The target was a Knr4/Smi1-like domain-containing protein from Kribbella, possibly represented here by a single domain. Its site combined a partly hydrophobic helical patch with acid-rich loops and strands.

Target sequence: MERSVEESWNLITGWLEQHLPAAHQALEPPASPAAVEAVREAVGRPLPPDLLAWLNLSDGIKQATVFGNLLPPFYSPLACEHMLSRYRMMRHVYADMPAEDADKPAGSYSFVWLDSFVPLAASGTDVDLFVDLRDGDLHGCIDELDATEGSSGPLWPSTAVMLSQVADAFVLGKPIEQVYRSGDTDEYLPCVEDGRLSWQPPADRCL

Starting antibody Fv: VH: DVQLQESGPSLVKPSQTLSLTCSVTGDFISMFSLSWIRKFPGNRLEYMGYVKRRGSPHYNPSLKSRISITRDTSKNQYYLDLNSVTTEDTATYYCANPGSGYWGQGTLVTVSA VL: DIVLTQSPATLSVTPGNSVSLSCRASQSVDKFLHWYQQKSHESPRLLIKFAEYLQSGIPSRFSGSGSGTDFTLSINSVETEDFGMYFCQQRFGEPLTFGGGTKLEIK

Predicted structure:
């Protein structure tokens, strides 16, 4: 693990204060203990310590029209109330499908939104990020689920690594590389367009 | 926001190839898939196929022998080629990510001699 | 292919009244059904995802229900801007398919 969640978040918020002050002002306060507990109770599993650490620093992004997208390529972290409503929706949508991959290790393919998937971020597309709470070496990894194709990751081994990479991209200009189960790759650097945060390939960056 | 815009000829002769371009502006570089959908006279919609940022395209089997969907990520463009067209291919053609609610304005293509 | 049959083909209604539009699938699509509105000279507009989840910016007078093969789009107290075509689309099986549409028109 490269940095703690708190260390990464301090770098991220410091960069935002300098380069995107409107986004910095739009950051949410810590999630309430009641909001965090509601998500945990619905999922029925302990939430990973690094996710909890992040929620104790900031409760997602509620003003995406001001902020833009904190996570590549166009994901905006969900506040706990939206994690909860998204979890209930996904479990309802997938209720009648066989959970064939429920017993496979975290990071394995799944077409179905399993009860072990905690919503993390939304995109405005048919793809959402989730934290995979299945057992195994990649317990707590970050993956994405496409409603048509299923999961394509894992994209990051943990929330802490994901945030450390965002911090590196901001502070050091180091591209975030996404490597998919297929073996395909993408790279991203942050971009500021009309005062909002976005992510672009290195060749198309606007910073 | 993402904006999609179809471009290409409005008139194509039978037996030729219909070629359209979808140009993407805004945050689309990250869009997970791009679909081609056409609307025939009489309001019938047909899902023609789609392609993701990565991987092979998926085609409607009814068009499989005639259709090609490709992309150029450096230009943020997606392409539709439909070979051996007939007057029955006259339709308004849309590029879209319909599950996300992003649709182009559509372009009417007429196939006639 | 999964065939979606929409009924009625045309529905005439006086503004202020409520209506229901039907979409029936030839085989189960679970909850993987979306509803679109298309007004004259416009692109389709996504109203509802996954049978019942109203999209941001869509008025609350729209609602959806159903699972499996039988789906309903309801409009409570139809307004004049609601007239146009309504399509259902399934995203459960390839190829993805649309219903034939229901035209909602002023009575």
């Amino acid at each position: 693990m490269e940095r703690s969640v708190e260390e990464s978040w301090n770098l991220i918020t410091g960069w935002l204060e300098q380069h995107l002050p409107a986004a910095h002002q739009a950051l949410e306060p810590p999630a309430s203990p009641a909001a965090v507990e509601a998500v945990r109770e619905a999922v029925g599993r302990p939430l990973p310590p690094d996710l909890l650490a992040w929620l104790n620093l900031s409760d997602g992004i509620k003003q995406a029209t001001v902020f833009g997208n904190l996570l590549p390529p166009f994901y905006s972290p969900l506040a706990c109330e939206h994690m909860l409503s998204r979890y209930r929706m996904m479990r309802h949508v997938y209720a009648d499908m066989p959970a064939e991959d429920a017993d496979k290790p975290a990071g394995s393919y799944s077409f179905v939104w399993l009860d072990s998937f905690v919503p993390l971020a939304a995109s405005g597309t048919d793809v959402d990020l989730f934290v995979d709470l299945r057992d195994g070496d990649l317990h707590g990894c970050i993956d994405e689920l496409d409603a048509t194709e299923g999961s394509s990751g894992p994209l990051w081994p943990s929330t802490a690594v994901m945030l450390s990479q965002v911090a590196d991209a901001f502070v050091l200009g180091k591209p975030i590389e996404q490597v998919y189960r297929s073996g395909d790759t993408d790279e991203y650097l942050p971009c500021v367009e009309d005062g909002r945060l976005s992510w672009q390939p290195p060749a198309d960056r606007c910073l | 926001d993402v904006q999609l815009q179809e471009s290409g000829p409005s008139l194509v002769k039978p037996s030729q190839t219909l070629s359209l371009t979808c140009s993407v502006t805004g945050d689309f570089i990250s869009m997970f898939s791009l679909s081609w959908i056409r609307k025939f006279p009489g309001n019938r919609l047909e899902y023609m196929g789609y392609v993701k940022r990565r991987g092979s395209p998926h085609y409607n089997p009814s068009l499989k022998s005639r259709i090609s969907i490709t992309r150029d990520t450096s230009k943020n463009q997606y392409y539709l080629d439909l070979n051996s067209v007939t007057t029955e291919d006259t339709a308004t053609y849309y590029c879209a990510n319909p599950g996300s609610g992003y649709w182009g304005q559509g372009t009417l293509v007429t196939v006639s001699a | 292919d999964i065939v979606l049959t929409q009924s009625p083909a045309t529905l005439s209604v006086t503004p202020g009244n409520s209506v229901s539009l039907s979409c029936r699938a030839s085989q189960s699509v679970d909850k993987f059904l979306h509803w679109y509105q298309q007004k004259s000279h416009e692109s389709p507009r996504l109203l509802i995802k996954f049978a019942e989840y109203l999209q941001s910016g869509i008025p609350s007078r729209f609602s959806g229900s159903g699972s499996g093969t039988d789906f309903t789009l309801s409009i409570n107290s139809v307004e004049t801007e609601d007239f146009g075509m309504y399509f259902c689309q399934q995203r459960f099986g390839e190829p993805l398919t649309f219903g034939g549409g229901t035209k909602l028109e002023i009575k």

Residues are numbered sequentially along each chain, not by an antibody scheme. All structures and outcomes below were computed, and none was measured in a laboratory.

At the start, the light chain covered the target's M89, H92, V93, Y94 and M97 and reached D126. Heavy-chain CDR-H2 faced the target's E144, D146, E149 and D186. This design was the first baseline.

## Light-chain F50N

Light-chain F50, in CDR-L2, rested against the target's V93. With F50N, the design was a far poorer predicted binder and was dropped. No reliable pose emerged, but a small polar amide was probably an inadequate substitute for a ring covering hydrophobic surface.

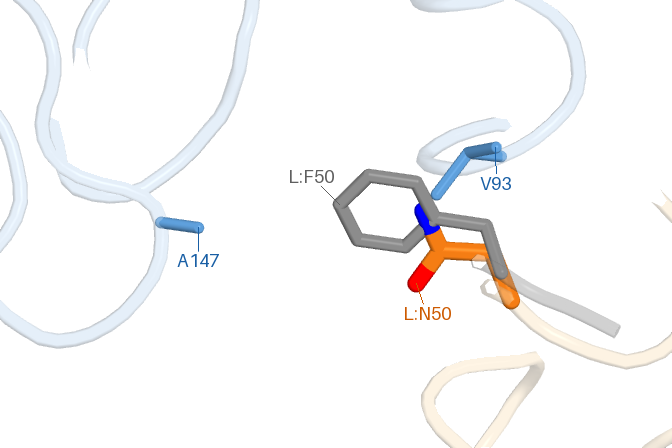
Light-chain F50N is shown near the target's V93 and A147, with the old side chain gray, the new one orange and target residues blue. Dashes in these pictures mark polar contacts in a single prediction; the text follows the consensus of the predictions, so the two can differ.

## Heavy-chain R53K/S100R

In CDR-H2, heavy-chain R53 formed a salt bridge with the target's D186 and a hydrogen bond to Y188, while S100, in CDR-H3, lay against the target's T125. R53K/S100R came out far behind in the prediction, leaving the baseline unchanged. The binder could not be placed with confidence. Lysine may have lacked arginine's reach and hydrogen-bonding geometry, or R100 may have crowded its loop; the pairing left the cause open.

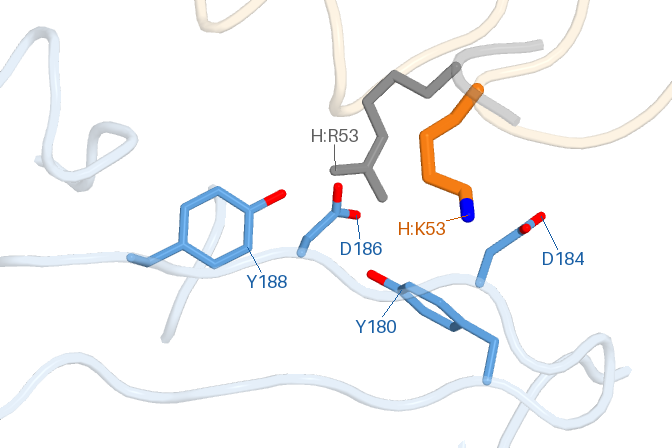
Heavy-chain R53K is overlaid on the earlier design's pose, beside the target's Y180, D184, D186 and Y188.

## Light-chain L96Y

Light-chain L96, in CDR-L3, had no consistent contact with the target. L96Y outperformed the baseline in silico and was carried forward. The tyrosine only grazed the target's T148, which lost its hydrogen bond from light-chain R91, while light-chain F50 gained packing against the target's M89. The larger ring may have settled neighboring loops, since its own contact explained little.

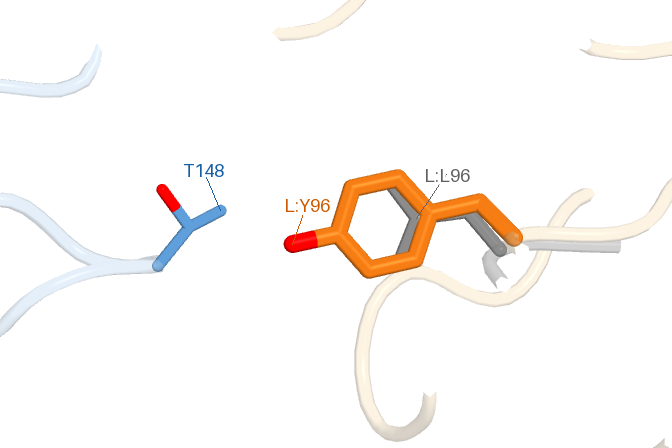
Light-chain L96Y is shown with the target's T148.

## Light-chain K31R

The edit K31R lay in light-chain CDR-L1, where the lysine packed against the target's H92 and V93. It was computed to be favorable and joined the baseline. Arginine retained that packing, hydrogen-bonded to the side chain and backbone of H92, and formed a salt bridge with the target's D96. Its longer reach and broad guanidinium group probably allowed these additions, which apparently outweighed a lost hydrogen bond between heavy-chain Y50 and the target's E149.

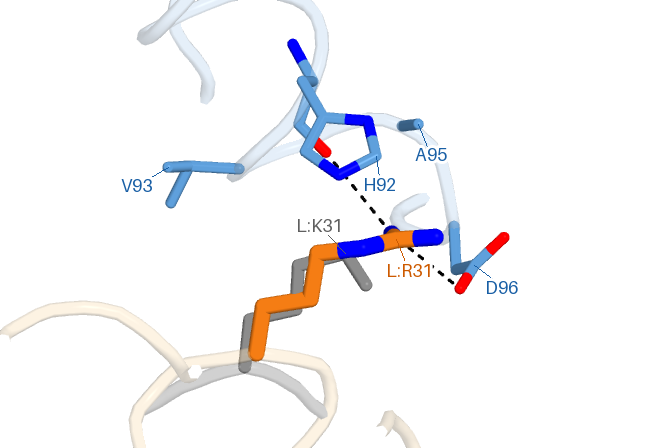
Light-chain K31R is shown among the target's H92, V93, A95 and D96.

## Heavy-chain G99Y

Heavy-chain G99, in CDR-H3, skimmed the target's G124, T125 and D126. G99Y came out about level in the prediction and was not kept. The ring packed against the target's T125, D126 and A147, and a little packing appeared elsewhere. However, D126 lost its salt bridges to light-chain K49 and R91 and paired with heavy-chain K52 instead. The gains and losses seemed to cancel.

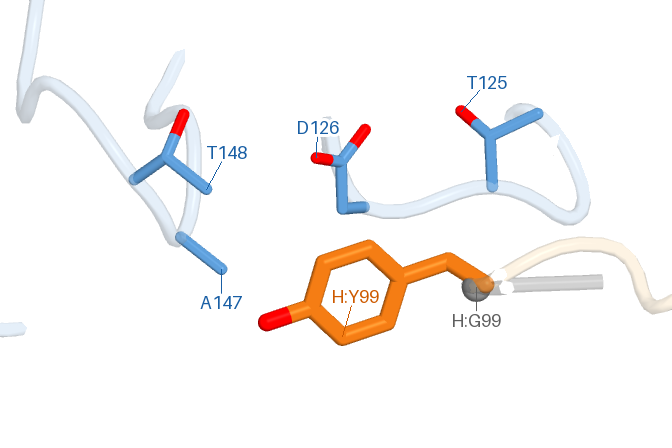
Heavy-chain G99Y is shown beside the target's T125, D126, A147 and T148.

## Heavy-chain S30L with light-chain F50V

Heavy-chain S30, in CDR-H1, had no stable target contact in this baseline, whereas light-chain F50 covered the target's M89, V93 and A147. Together, S30L and F50V underperformed badly in silico and were discarded. No dependable pose was found. Given the result with F50N, loss of the ring was the likelier cause, hinting that hydrophobicity without size was insufficient, though S30L could have contributed.

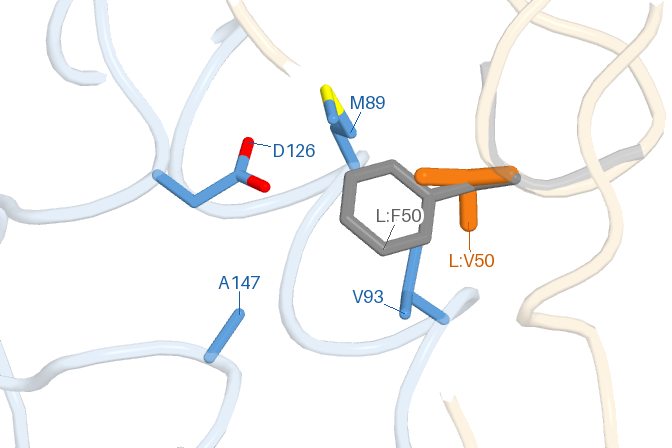
Light-chain F50V is superimposed on the earlier design's pose, with the target's M89, V93, D126 and A147.

## Heavy-chain R53T

R53T replaced the heavy-chain arginine that was salt-bridged to the target's D186. This edit was expected to hurt greatly, so the baseline stood. Threonine merely brushed the target's F74. Farther away, light-chain K49 lost its salt bridge to the target's D126, and light-chain F92 lost contact with M97. A short, neutral side chain could not replace the link to D186, which probably helped hold the whole Fv in position.

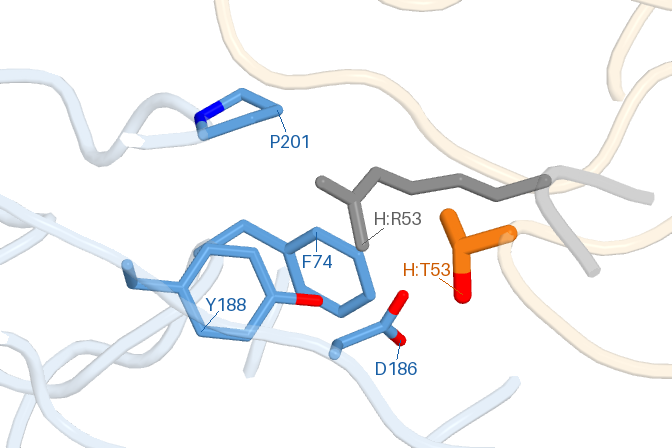
Heavy-chain R53T is shown with the target's F74, D186, Y188 and P201.

## Heavy-chain S33T

Heavy-chain S33, in CDR-H1, made no lasting contact with the target. S33T was computed to be roughly neutral and was left out. Threonine did not engage the target either, so its extra methyl group presumably had little to affect.

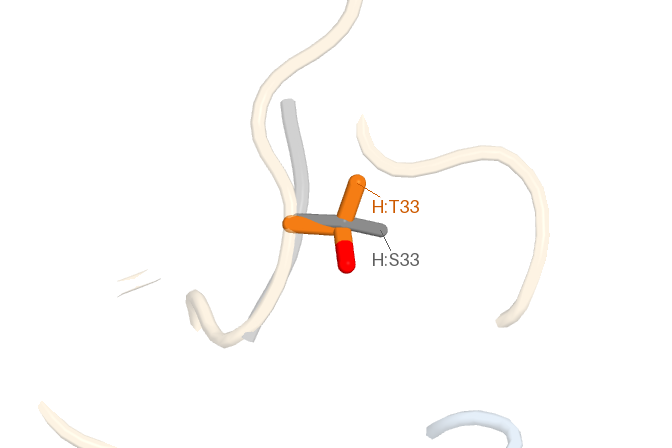
Heavy-chain S33T is shown with no target residue near enough to be drawn.

## Heavy-chain S100D

Heavy-chain S100 lightly touched the target's G124 and T125. The S100D design was a poorer predicted binder and was not adopted. Aspartate packed against T125 but brought a negative charge close to the target's D126, and light-chain R31 lost a hydrogen bond to the target's H92. Repulsion between the carboxylates was the likely cost.

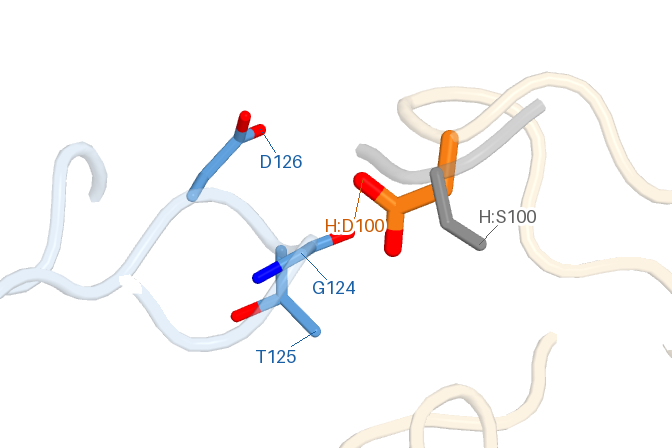
Heavy-chain S100D is shown next to the target's G124, T125 and D126.

## Light-chain R91Y/Y96L

In CDR-L3, light-chain R91 formed a salt bridge with the target's D126, and Y96 grazed T148. R91Y/Y96L came out behind in the prediction, and neither edit was retained. Y91 packed against T148 but gave up the charge pair, while L96 had no steady contact. Light-chain F50 and F92 also lost packing against the target's M89 and M97, respectively. Undoing L96Y probably accounted for some of the decline, so the cost of R91Y remained uncertain.

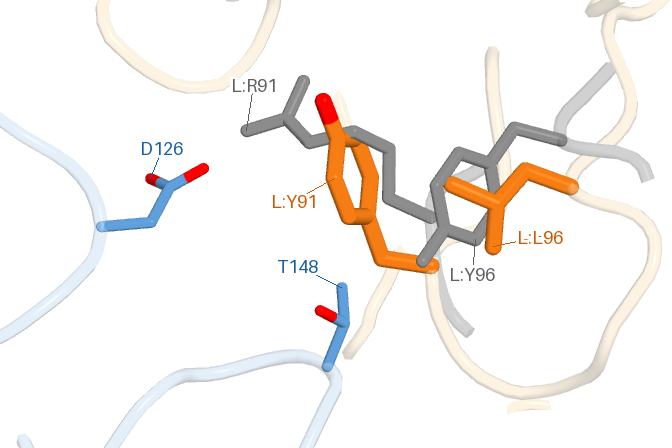
Light-chain R91Y/Y96L is shown with the target's D126 and T148.

## Heavy-chain Y50W

Heavy-chain Y50, in CDR-H2, now made only marginal contact with the target's E149. Y50W performed much like the baseline in silico and went no further. Tryptophan packed against E149, but heavy-chain K52 lost a hydrogen bond to the target's T148, perhaps offsetting the benefit of a larger ring.

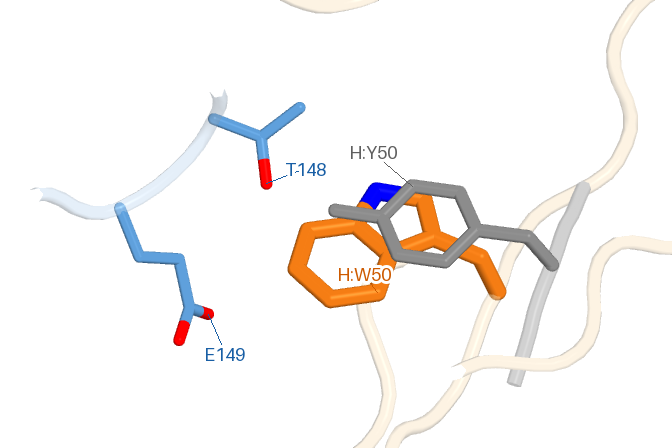
Heavy-chain Y50W is shown near the target's T148 and E149.

## Heavy-chain R54K/N97H

Heavy-chain R54, in CDR-H2, packed against and hydrogen-bonded to the target's Y180 and formed a salt bridge with D186. N97, in CDR-H3, just reached the target's T125. R54K/N97H was computed to be strongly unfavorable and was set aside. H97 packed against T125, but K54 only skirted the target's D184 and D186. Heavy-chain K52 and light-chain R31 and K49 also lost polar contacts. Lysine's failure to reproduce the arginine's interactions was a plausible cause, although neither edit was tested alone.

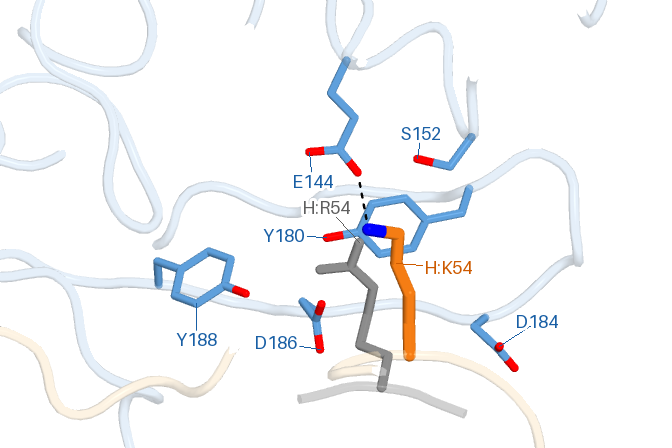
Heavy-chain R54K is shown with the target's E144, S152, Y180, D184, D186 and Y188.

## Heavy-chain S56R with light-chain D30A

Heavy-chain S56, in CDR-H2, had no regular target contact, and light-chain D30, in CDR-L1, lay against the target's M97. The design with S56R and D30A was a better predicted binder and became the baseline. R56 found no steady partner, A30 stayed against M97, and light-chain F32 gained packing on the target's A147. Both edits made the binder more positive, which may have suited this acidic surface, and alanine may have been a better neighbor for methionine. Their contributions could not be separated.

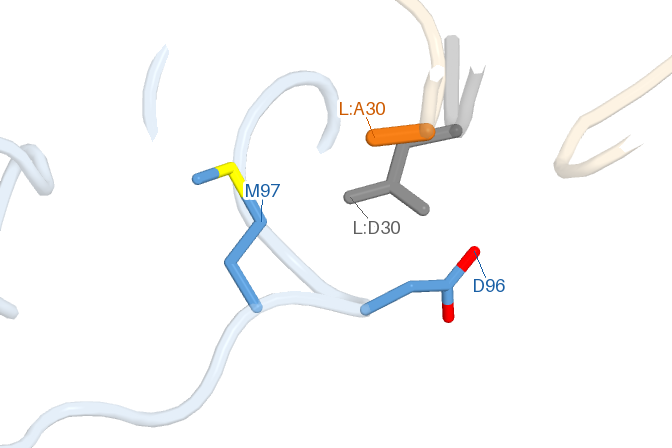
Light-chain D30A is shown beside the target's D96 and M97.

## Heavy-chain M31H

Heavy-chain M31, in CDR-H1, did not consistently touch the target. M31H was expected neither to help nor to hurt appreciably, and the baseline was retained. Histidine packed against the target's F74 and hydrogen-bonded to the backbone of W199, while heavy-chain F28 and R53 gained contacts. Meanwhile, heavy-chain F32 left the target's F74 and V127, and K52 lost its salt bridge to D146. The edit appeared simply to redistribute the interface.

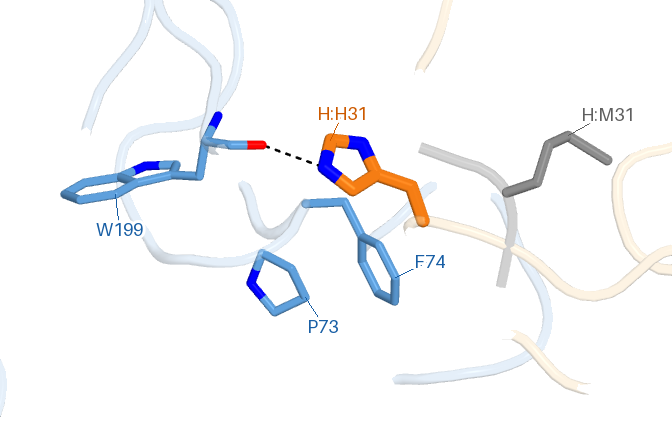
Heavy-chain M31H is shown with the target's P73, F74 and W199.

## The final design and the target's preferences

The best design carried heavy-chain S56R and light-chain D30A/K31R/L96Y. It was a far better predicted binder than the start, with a confidently modelled interface.

Final sequences: VH: DVQLQESGPSLVKPSQTLSLTCSVTGDFISMFSLSWIRKFPGNRLEYMGYVKRRGRPHYNPSLKSRISITRDTSKNQYYLDLNSVTTEDTATYYCANPGSGYWGQGTLVTVSA VL: DIVLTQSPATLSVTPGNSVSLSCRASQSVARFLHWYQQKSHESPRLLIKFAEYLQSGIPSRFSGSGSGTDFTLSINSVETEDFGMYFCQQRFGEPYTFGGGTKLEIK

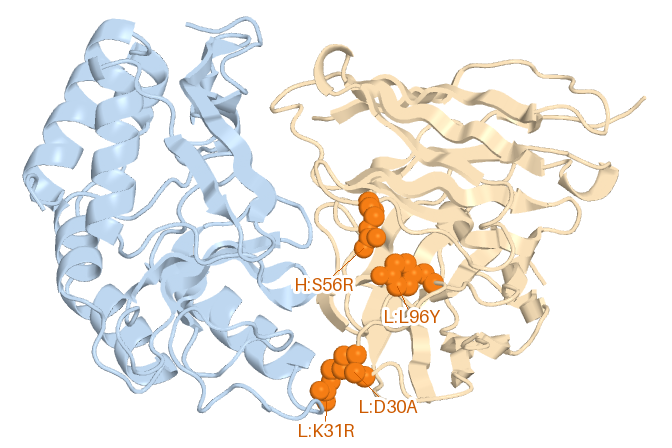
The final complex is shown with the target pale blue, the binder pale orange and side chains that differ from the start as orange spheres.

The predictions favored aromatic cover for the target's helical patch. Light-chain F32, F50, Y53 and F92 lay across M89, H92, V93, Y94 and M97, with direct evidence for keeping the ring at position 50. Arginine at light-chain 31 linked the target's H92 and D96, and tyrosine at light-chain 96 seemed to help indirectly. Heavy-chain F32 covered the target's F74 and V127.

Opposite the acids, the predictions favored long, positive side chains. Heavy-chain R53 and R54 held the target's D186, with R54 also reaching E144; heavy-chain K52 met D146 and E149; and light-chain K49 and R91 paired with D126. At the edge, heavy-chain D27 paired with the target's R196.

The predictions argued against shrinking light-chain F50 or heavy-chain R53, and against placing an acid near the target's D126. Lysine at heavy-chain 53 or 54 also looked risky, though it was tried only alongside other edits. New packing offered no predicted gain at heavy-chain 31, 50 or 99, where it came at the expense of existing polar contacts.